# Side-chain requirements for a minibinder to a Treponema signal-transduction protein

The site on this putative signal-transduction protein from Treponema posed a mixed chemical problem. Nonpolar side chains lay among charged residues and exposed backbone, so a binder had to cover a greasy surface while accommodating polar groups that would otherwise face water. All structures and binding effects described here were computed, not measured in a laboratory.

Target sequence: MIIKDVMTKNPVCVEENTPITEAKQLMLKNGFGKLPVLNSSKKLVGIITKNDIAKASPSEATTLDMYEISYLLSKLTCGKCMTKKVLTVSENEVVEEAARLMIDNEIGCVPVVENDVVVGIVTESDLFQLFTNMFGARYKGVRANFYMQDKPGQLAGFAAKVAEAKGNVIAIVTRESEKQGTRRVTVKATDISIDSMKSILAESNAEIIDIRVI

Starting binder, 68 residues: SAELRRRLAAVRREMRRLFNAMLRLIESDDDDMSGEEFVRTLVRKMERFIELRREEVELMRMIAEADQ

Modelled complex:
């Protein structure tokens, strides 16, 4: 999957001269913690965060200071307060690279940029949506999690047996296994009984970790 | 007391000076200062302004008691 297929298109952005109070309202309204900041040519020049805005407010202000502090805050713009070091990705990059960037840098979203123009944003919500789609979470079926031999043809043979039983594999995911010589596999299939799936797994010399109707 | 009133006037002058300095800092268009440096500098000035306000209030209370 490519970032273009997963990203949020037409993300909410602000301009350099947008007051930080307006940016805060947009963050609250849309549930975002970050907004891309654009210059007058619509090019990405920074990112404004809830933390950037929070840092601009003194923690000990009282009602005695509300008018003076509120006036000063009303004059602050995103361009003055923003972070200029912005990690971005291309829309043609693979989705796992965006996920890696987010994890490695402890960030919750990444602007998608082509020629300095923001064309989208990858959020944690976008990645969660992709995750649910990859596992077929919205479909009813038999879900099996098992160890399988890490050899050519093992997965293909399993899938063929599910097809012979008239099952429809809607999700298949493999990952590293703690057991040498195996892979951990998760499959979700429709139009097959749990007993048929158990039989197929036994024929495939798979070791069941968990199997259920979901 | 004349000393308390002199101190109050000095606090008020510094508060005005500081407020105007914060406005000039915010309204500056051409600054080598990073966004992080700008915010840090501004907040430090805001916190000083708050400290001066507390001192102003205490001096006003002291003057009111001395005038009884």
């Amino acid at each position: 999957m490519i970032i273009k297929d997963v990203m949020t298109k037409n993300p909410v952005c602000v301009e350099e001269n947008t007051p930080i109070t307006e940016a805060k309202q947009l963050m609250l309204k849309n549930g975002f913690g970050k907004l891309p900041v654009l210059n007058s040519s619509k090019k990405l020049v920074g990112i404004i965060t809830k933390n950037d805005i929070a840092k601009a407010s003194p923690s000990e202000a009282t009602t005695l200071d509300m008018y003076e502090i509120s006036y000063l805050l009303s004059k602050l713009t995103c361009g003055k307060c923003m972070t200029k070091k912005v990690l971005t990705v291309s829309e043609n990059e693979v989705v796992e690279e965006a996920a890696r960037l987010m994890i490695d840098n402890e960030i919750g979203c990444v602007p998608v940029v082509e020629n300095d123009v923001v064309v989208g944003i990858v959020t944690e919500s976008d990645l969660f949506q992709l995750f649910t789609n990859m596992f077929g979470a919205r479909y009813k079926g038999v879900r099996a999690n098992f160890y399988m031999q890490d050899k050519p043809g093992q997965l293909a043979g399993f899938a063929a047996k599910v097809a012979e039983a008239k099952g429809n594999v809607i999700a298949i995911v493999t990952r590293e296994s703690e057991k040498q010589g195996t892979r951990r596999v998760t499959v979700k299939a429709t139009d097959i009984s749990i007993d048929s799936m158990k039989s197929i797994l036994a024929e495939s010399n798979a070791e069941i970790i968990d199997i259920r109707v979901i | 007391s004349a000393e308390l009133r002199r101190r109050l006037a000095a606090v008020r002058r510094e508060m005005r000076r500081l407020f105007n300095a914060m406005l000039r800092l915010i309204e500056s268009d051409d600054d080598d200062m990073s966004g992080e440096e700008f915010v840090r500098t501004l907040v430090r000035k805001m916190e000083r302004f708050i400290e001066l306000r507390r001192e102003e209030v205490e001096l006003m209370r002291m003057i009111a008691e001395a005038d009884q």

The binder met the site with two helices and their connecting loop. Each trial mutated the best design so far, called the template, and was compared with it. Mutations always refer to the binder.

## 1. F19Y and L23F

In binder helix 1, F19 lay against target E68, Y71 and L72, and L23 against target Y71 and L72. The double mutant was predicted to bind far more weakly and was dropped. It could not be placed reliably on the target. Added bulk may have crowded the interface, but neither mutation could be blamed individually.

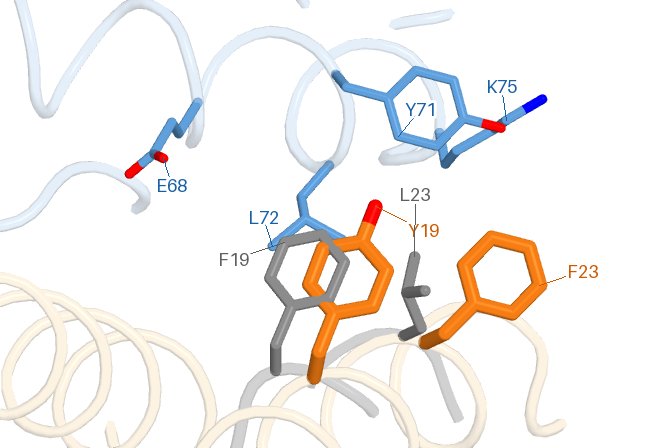
F19Y and L23F near target E68, Y71, L72 and K75, with old side chains in gray, new ones in orange and target residues in blue. Dashes in these pictures mark polar contacts in a single prediction; the description keeps to bonds found in a majority of the models.

## 2. L23E

Glutamate replaced the leucine that rested on target Y71 and L72. This mutation was expected to enhance affinity and entered the template. E23 formed a hydrogen bond with target Y71, whose hydroxyl suits a carboxylate partner. Binder F49 and R53 also gained contact with target M66, while binder I50 and R53 lost target D65, so the benefit may not have come from the hydrogen bond alone.

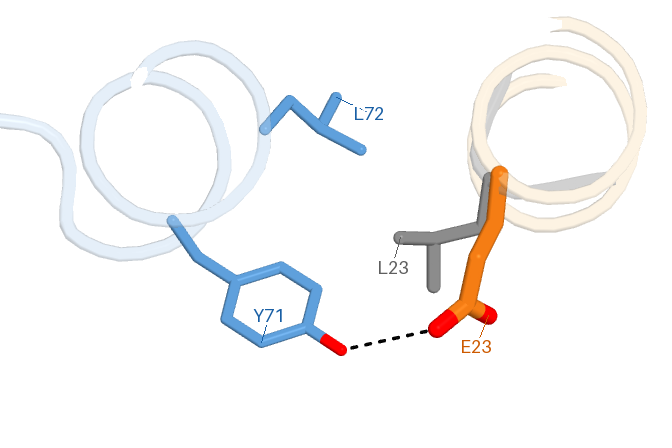
L23E beside target Y71 and L72.

## 3. F49W

In binder helix 2, F49 touched target M66 and E68. Enlarging it to tryptophan left predicted affinity about the same, and F49 stayed. W49 contacted target E68 and I69, while binder R53 lost its salt bridge to target E68. The larger ring apparently exchanged contacts without net benefit.

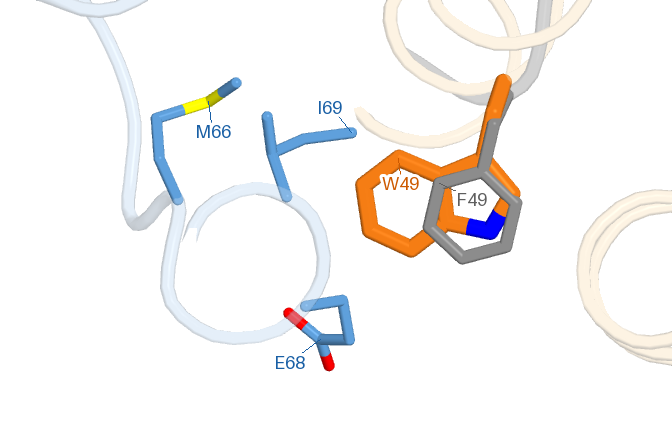
F49W with target M66, E68 and I69.

## 4. E23R

Arginine replaced the glutamate that hydrogen-bonded to target Y71. The variant was expected to be a much weaker binder, so the template kept E23. R23 only grazed target Y71 and L72, and binder F49 and R53 lost contact with target M66. A long, positive side chain probably supplied neither glutamate's hydrogen bond nor leucine's packing, and nearby target K75 may have repelled it.

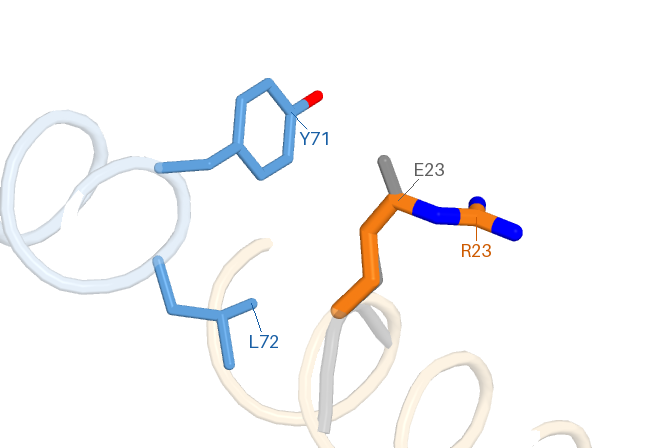
E23R next to target Y71 and L72.

## 5. L25M and V43H

Binder L25 made only marginal contact with target K80, and binder V43 sat against target A56. With both mutations, the design was predicted to bind more tightly and became the template. M25 remained peripheral, whereas H43 hydrogen-bonded to the backbone of target K55 and S57 and lay against target P58. Histidine offers polar contacts that valine cannot, making it the likelier contributor, although the mutations were not separated.

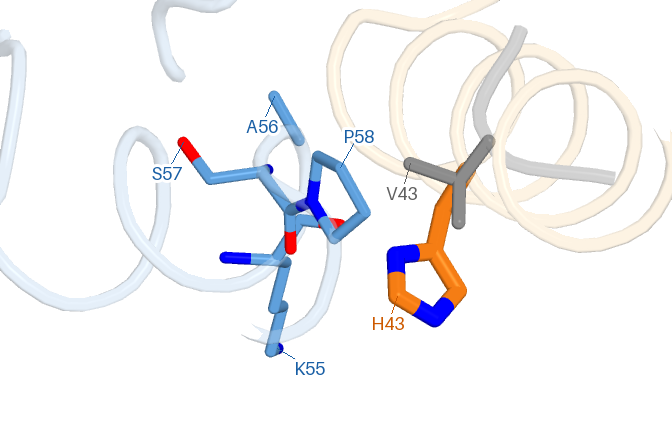
V43H with target K55, A56, S57 and P58.

## 6. I26R and F38L

Binder I26 contacted target L72, K75 and L76, while binder F38 covered target L76 and K80. Together, these mutations were expected to reduce affinity sharply, and neither was kept. No dependable bound arrangement emerged. Placing a charge against leucines while shrinking a neighboring nonpolar side chain plausibly disrupted the packing, but the share of each was unknown.

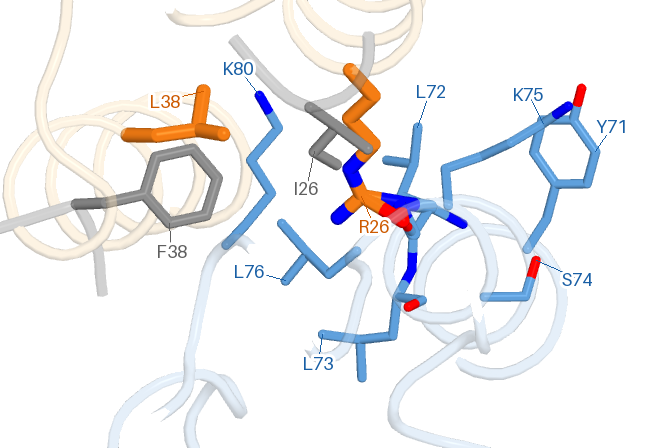
I26R and F38L near target residues Y71 through L76 and K80.

## 7. G35N

Binder G35, early in helix 2, only skimmed target K80, C81 and M82. The asparagine variant was expected to be a stronger binder and was carried forward. N35 hydrogen-bonded to the backbone of target G79 and M82 and rested against target K80 and K84. Its short amide probably helped by reaching backbone groups that glycine, lacking a side chain, had left unengaged.

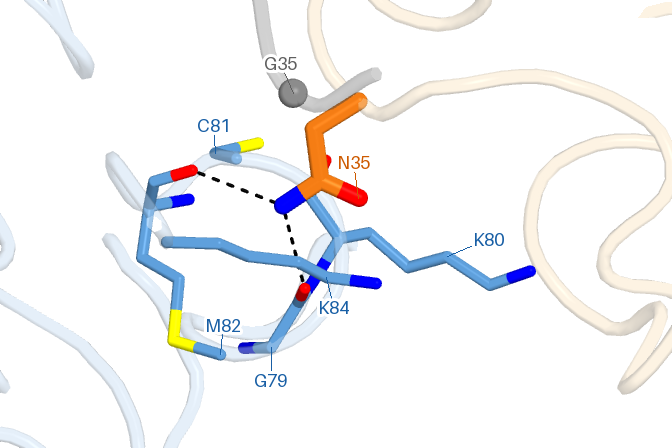
G35N among target G79, K80, C81, M82 and K84.

## 8. R54L

Leucine replaced binder R54, which in this template scarcely reached target T62. Predicted binding was essentially unchanged, and the template stood. L54 made no lasting target contact, suggesting that the position lay outside the working interface.

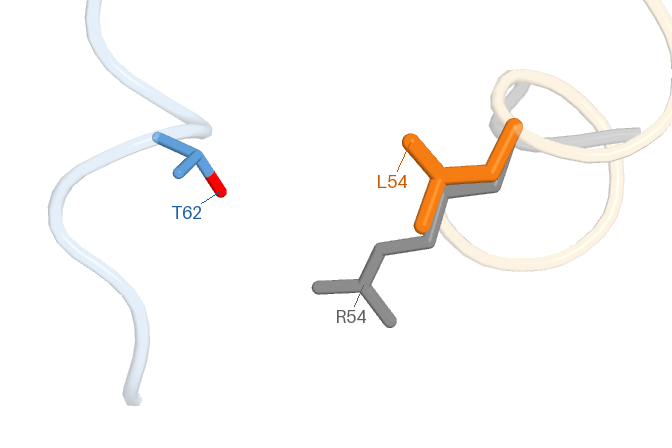
R54L near target T62.

## 9. K45R

Binder K45 had no persistent contact with the target. Exchanging it for arginine was expected to have little effect on affinity, and lysine was retained. R45 likewise found no partner, consistent with a conservative change away from the site. Binder N35 lost its contact with target K84 at no evident cost.

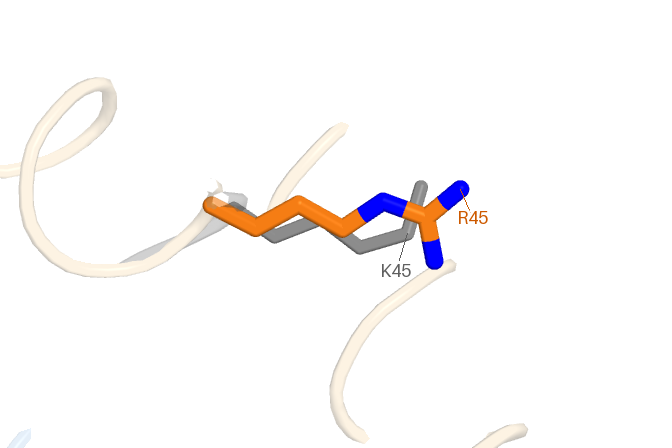
K45R, with no target residue close enough to be drawn.

## 10. R53N

Binder R53 lay against target M66 and formed a salt bridge with target E68. The asparagine variant was predicted to bind about as tightly and was not adopted. N53 still touched target M66 but lacked the salt bridge. That ion pair may have contributed little, as is common where water competes for charges.

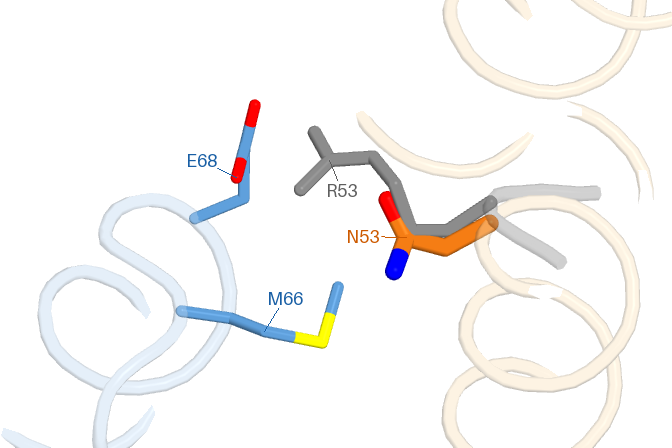
R53N beside target M66 and E68.

## 11. N35E and M46F

Binder N35 bonded to the backbone of target G79 and M82, and binder M46 nestled among target P58, I69, L72 and L73. The pair of mutations was expected to reduce affinity and was set aside. E35 formed a salt bridge with target K84 but lost the backbone bonds, while F46 kept methionine's partners. Glutamate's inability to donate hydrogen bonds could explain the decline, as could a poorer fit of the rigid ring.

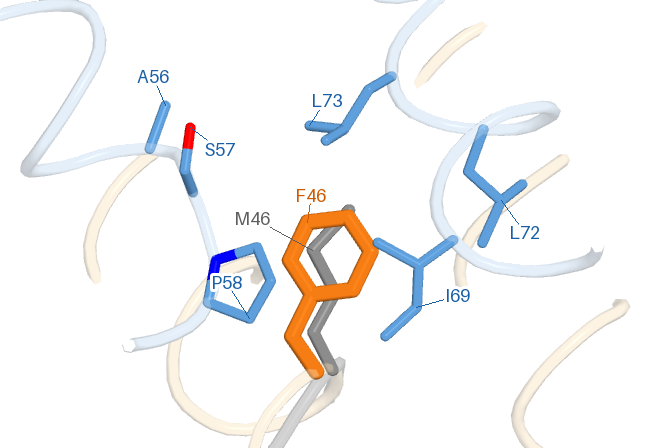
M46F surrounded by target A56, S57, P58, I69, L72 and L73.

## 12. I26D

Aspartate replaced the isoleucine lying on target L72, K75 and L76. This variant was predicted to bind far more weakly, and I26 remained. D26 formed a salt bridge with target K75 but lost both leucines. Hydrogen bonds from binder S28 to target K80 and from binder N35 to target M82 also disappeared. The ion pair apparently could not repay the loss of nonpolar packing.

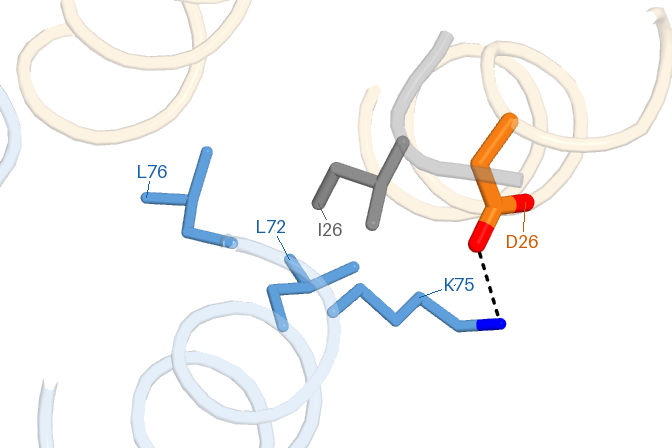
I26D with target L72, K75 and L76.

## 13. F19N

The ring of binder F19 spanned target E68, Y71 and L72. With asparagine there, the design was expected to be a weaker binder and was discarded. N19 merely brushed target E68 and L72, and binder E23 lost its hydrogen bond to target Y71. The ring probably both covered nonpolar surface and helped position that tyrosine.

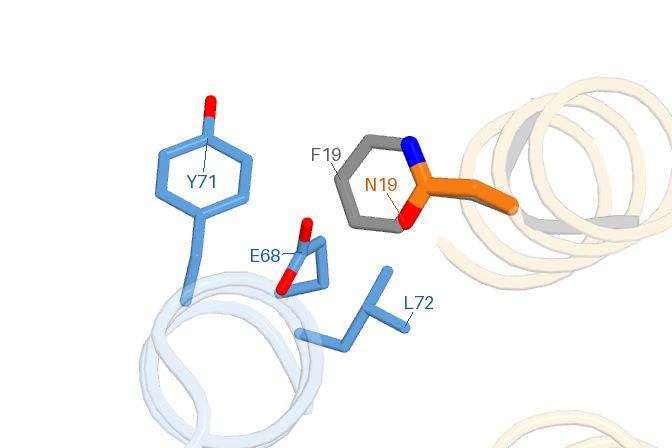
F19N near target E68, Y71 and L72.

## 14. F19V and F38Y

Both mutations replaced binder phenylalanines, F19 against target E68, Y71 and L72, and F38 against target L76 and K80. The variant was predicted to bind more weakly, leaving the template unchanged. V19 reached only target E68, whereas Y38 kept its partners. Hydrogen bonds from binder E23 and S28 to the target were lost. The shrunken contact at position 19 echoed trial 13, although a cost from Y38 could not be excluded.

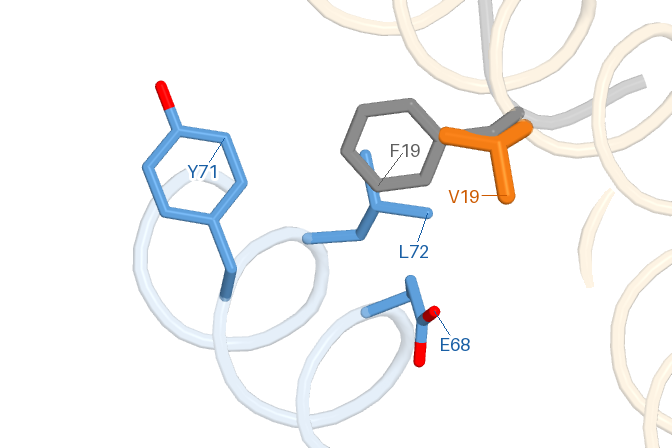
F19V beside target E68, Y71 and L72.

## 15. H43Y

Tyrosine replaced the histidine bonded to the backbone of target K55 and S57. Little change in affinity was expected, and H43 was kept. Y43 lay against target S57 and P58 without those hydrogen bonds, so ring packing may have compensated for them.

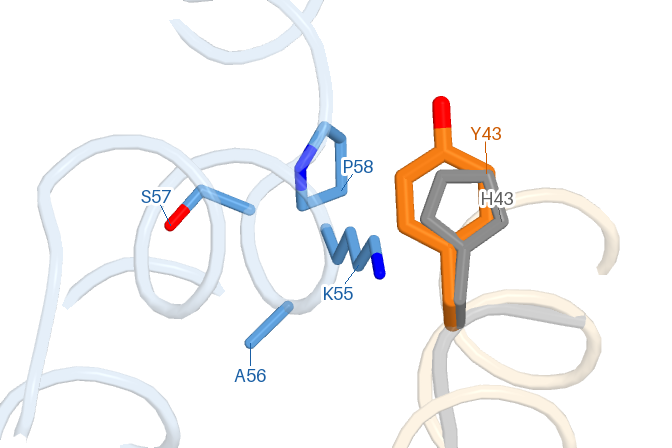
H43Y with target K55, A56, S57 and P58.

## 16. E23L

Binder E23, hydrogen-bonded to target Y71, was returned to leucine. The revertant was predicted to bind about equally well, and the template retained E23. L23 again rested on target Y71 and L72. The advantage of glutamate in trial 2 thus seemed to depend on the rest of the design, in a way the contacts did not explain.

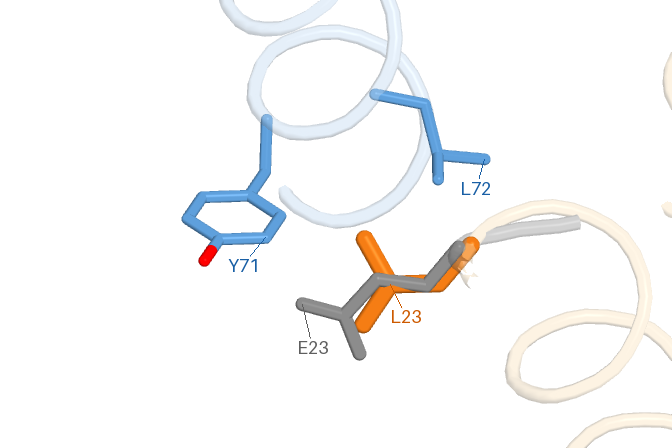
E23L next to target Y71 and L72.

## 17. R54V

Valine replaced binder R54, which lay at the edge of contact with target T62. Expected affinity hardly moved, and the mutation was not kept. Like leucine in trial 8, V54 had no stable target partner, again suggesting a peripheral position.

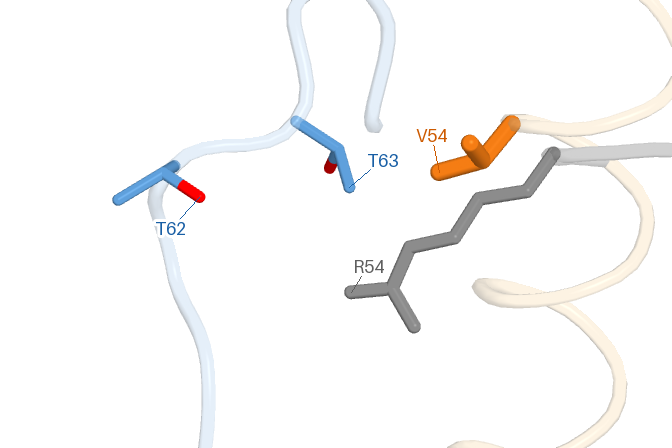
R54V near target T62 and T63.

## What the predictions favored

The best design was the template established in trial 7, carrying L23E, L25M, G35N and V43H. It was predicted to bind far more tightly than the starting binder, and its interface was modelled with confidence.

Final sequence: SAELRRRLAAVRREMRRLFNAMERMIESDDDDMSNEEFVRTLHRKMERFIELRREEVELMRMIAEADQ

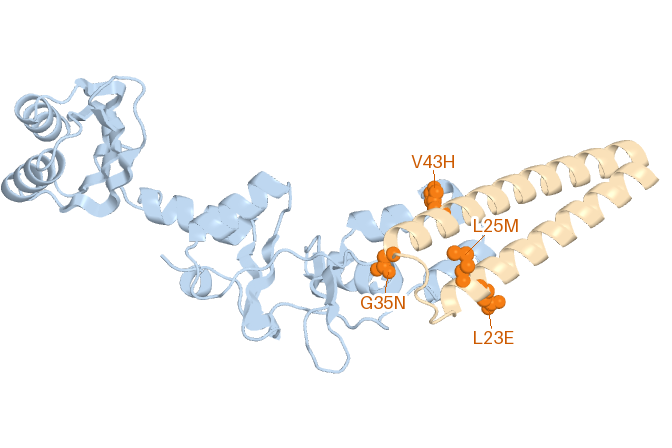
The final complex, with the target in pale blue, the binder in pale orange and side chains that differ from the start as orange spheres.

The predictions favored a nonpolar center over target L72 and L76, with phenylalanine at binder position 19 and isoleucine at 26 best supported by single mutations. Binder M22, F38, V39, L42, M46, F49 and I50 extended this packing, although most were never varied alone.

Around that center, they favored asparagine at binder position 35, within hydrogen-bonding reach of the target backbone. Histidine or tyrosine served at binder position 43, and glutamate or leucine at 23. The mutations tried at binder positions 45, 49, 53 and 54 made little difference.

The predictions argued against aspartate at binder position 26, arginine at 23 and a small polar residue at 19. They also disfavored the pairs F19Y with L23F, I26R with F38L, N35E with M46F, and F19V with F38Y. Overall, they favored preserving nonpolar packing and backbone hydrogen bonds over trading them for salt bridges to the target's lysines.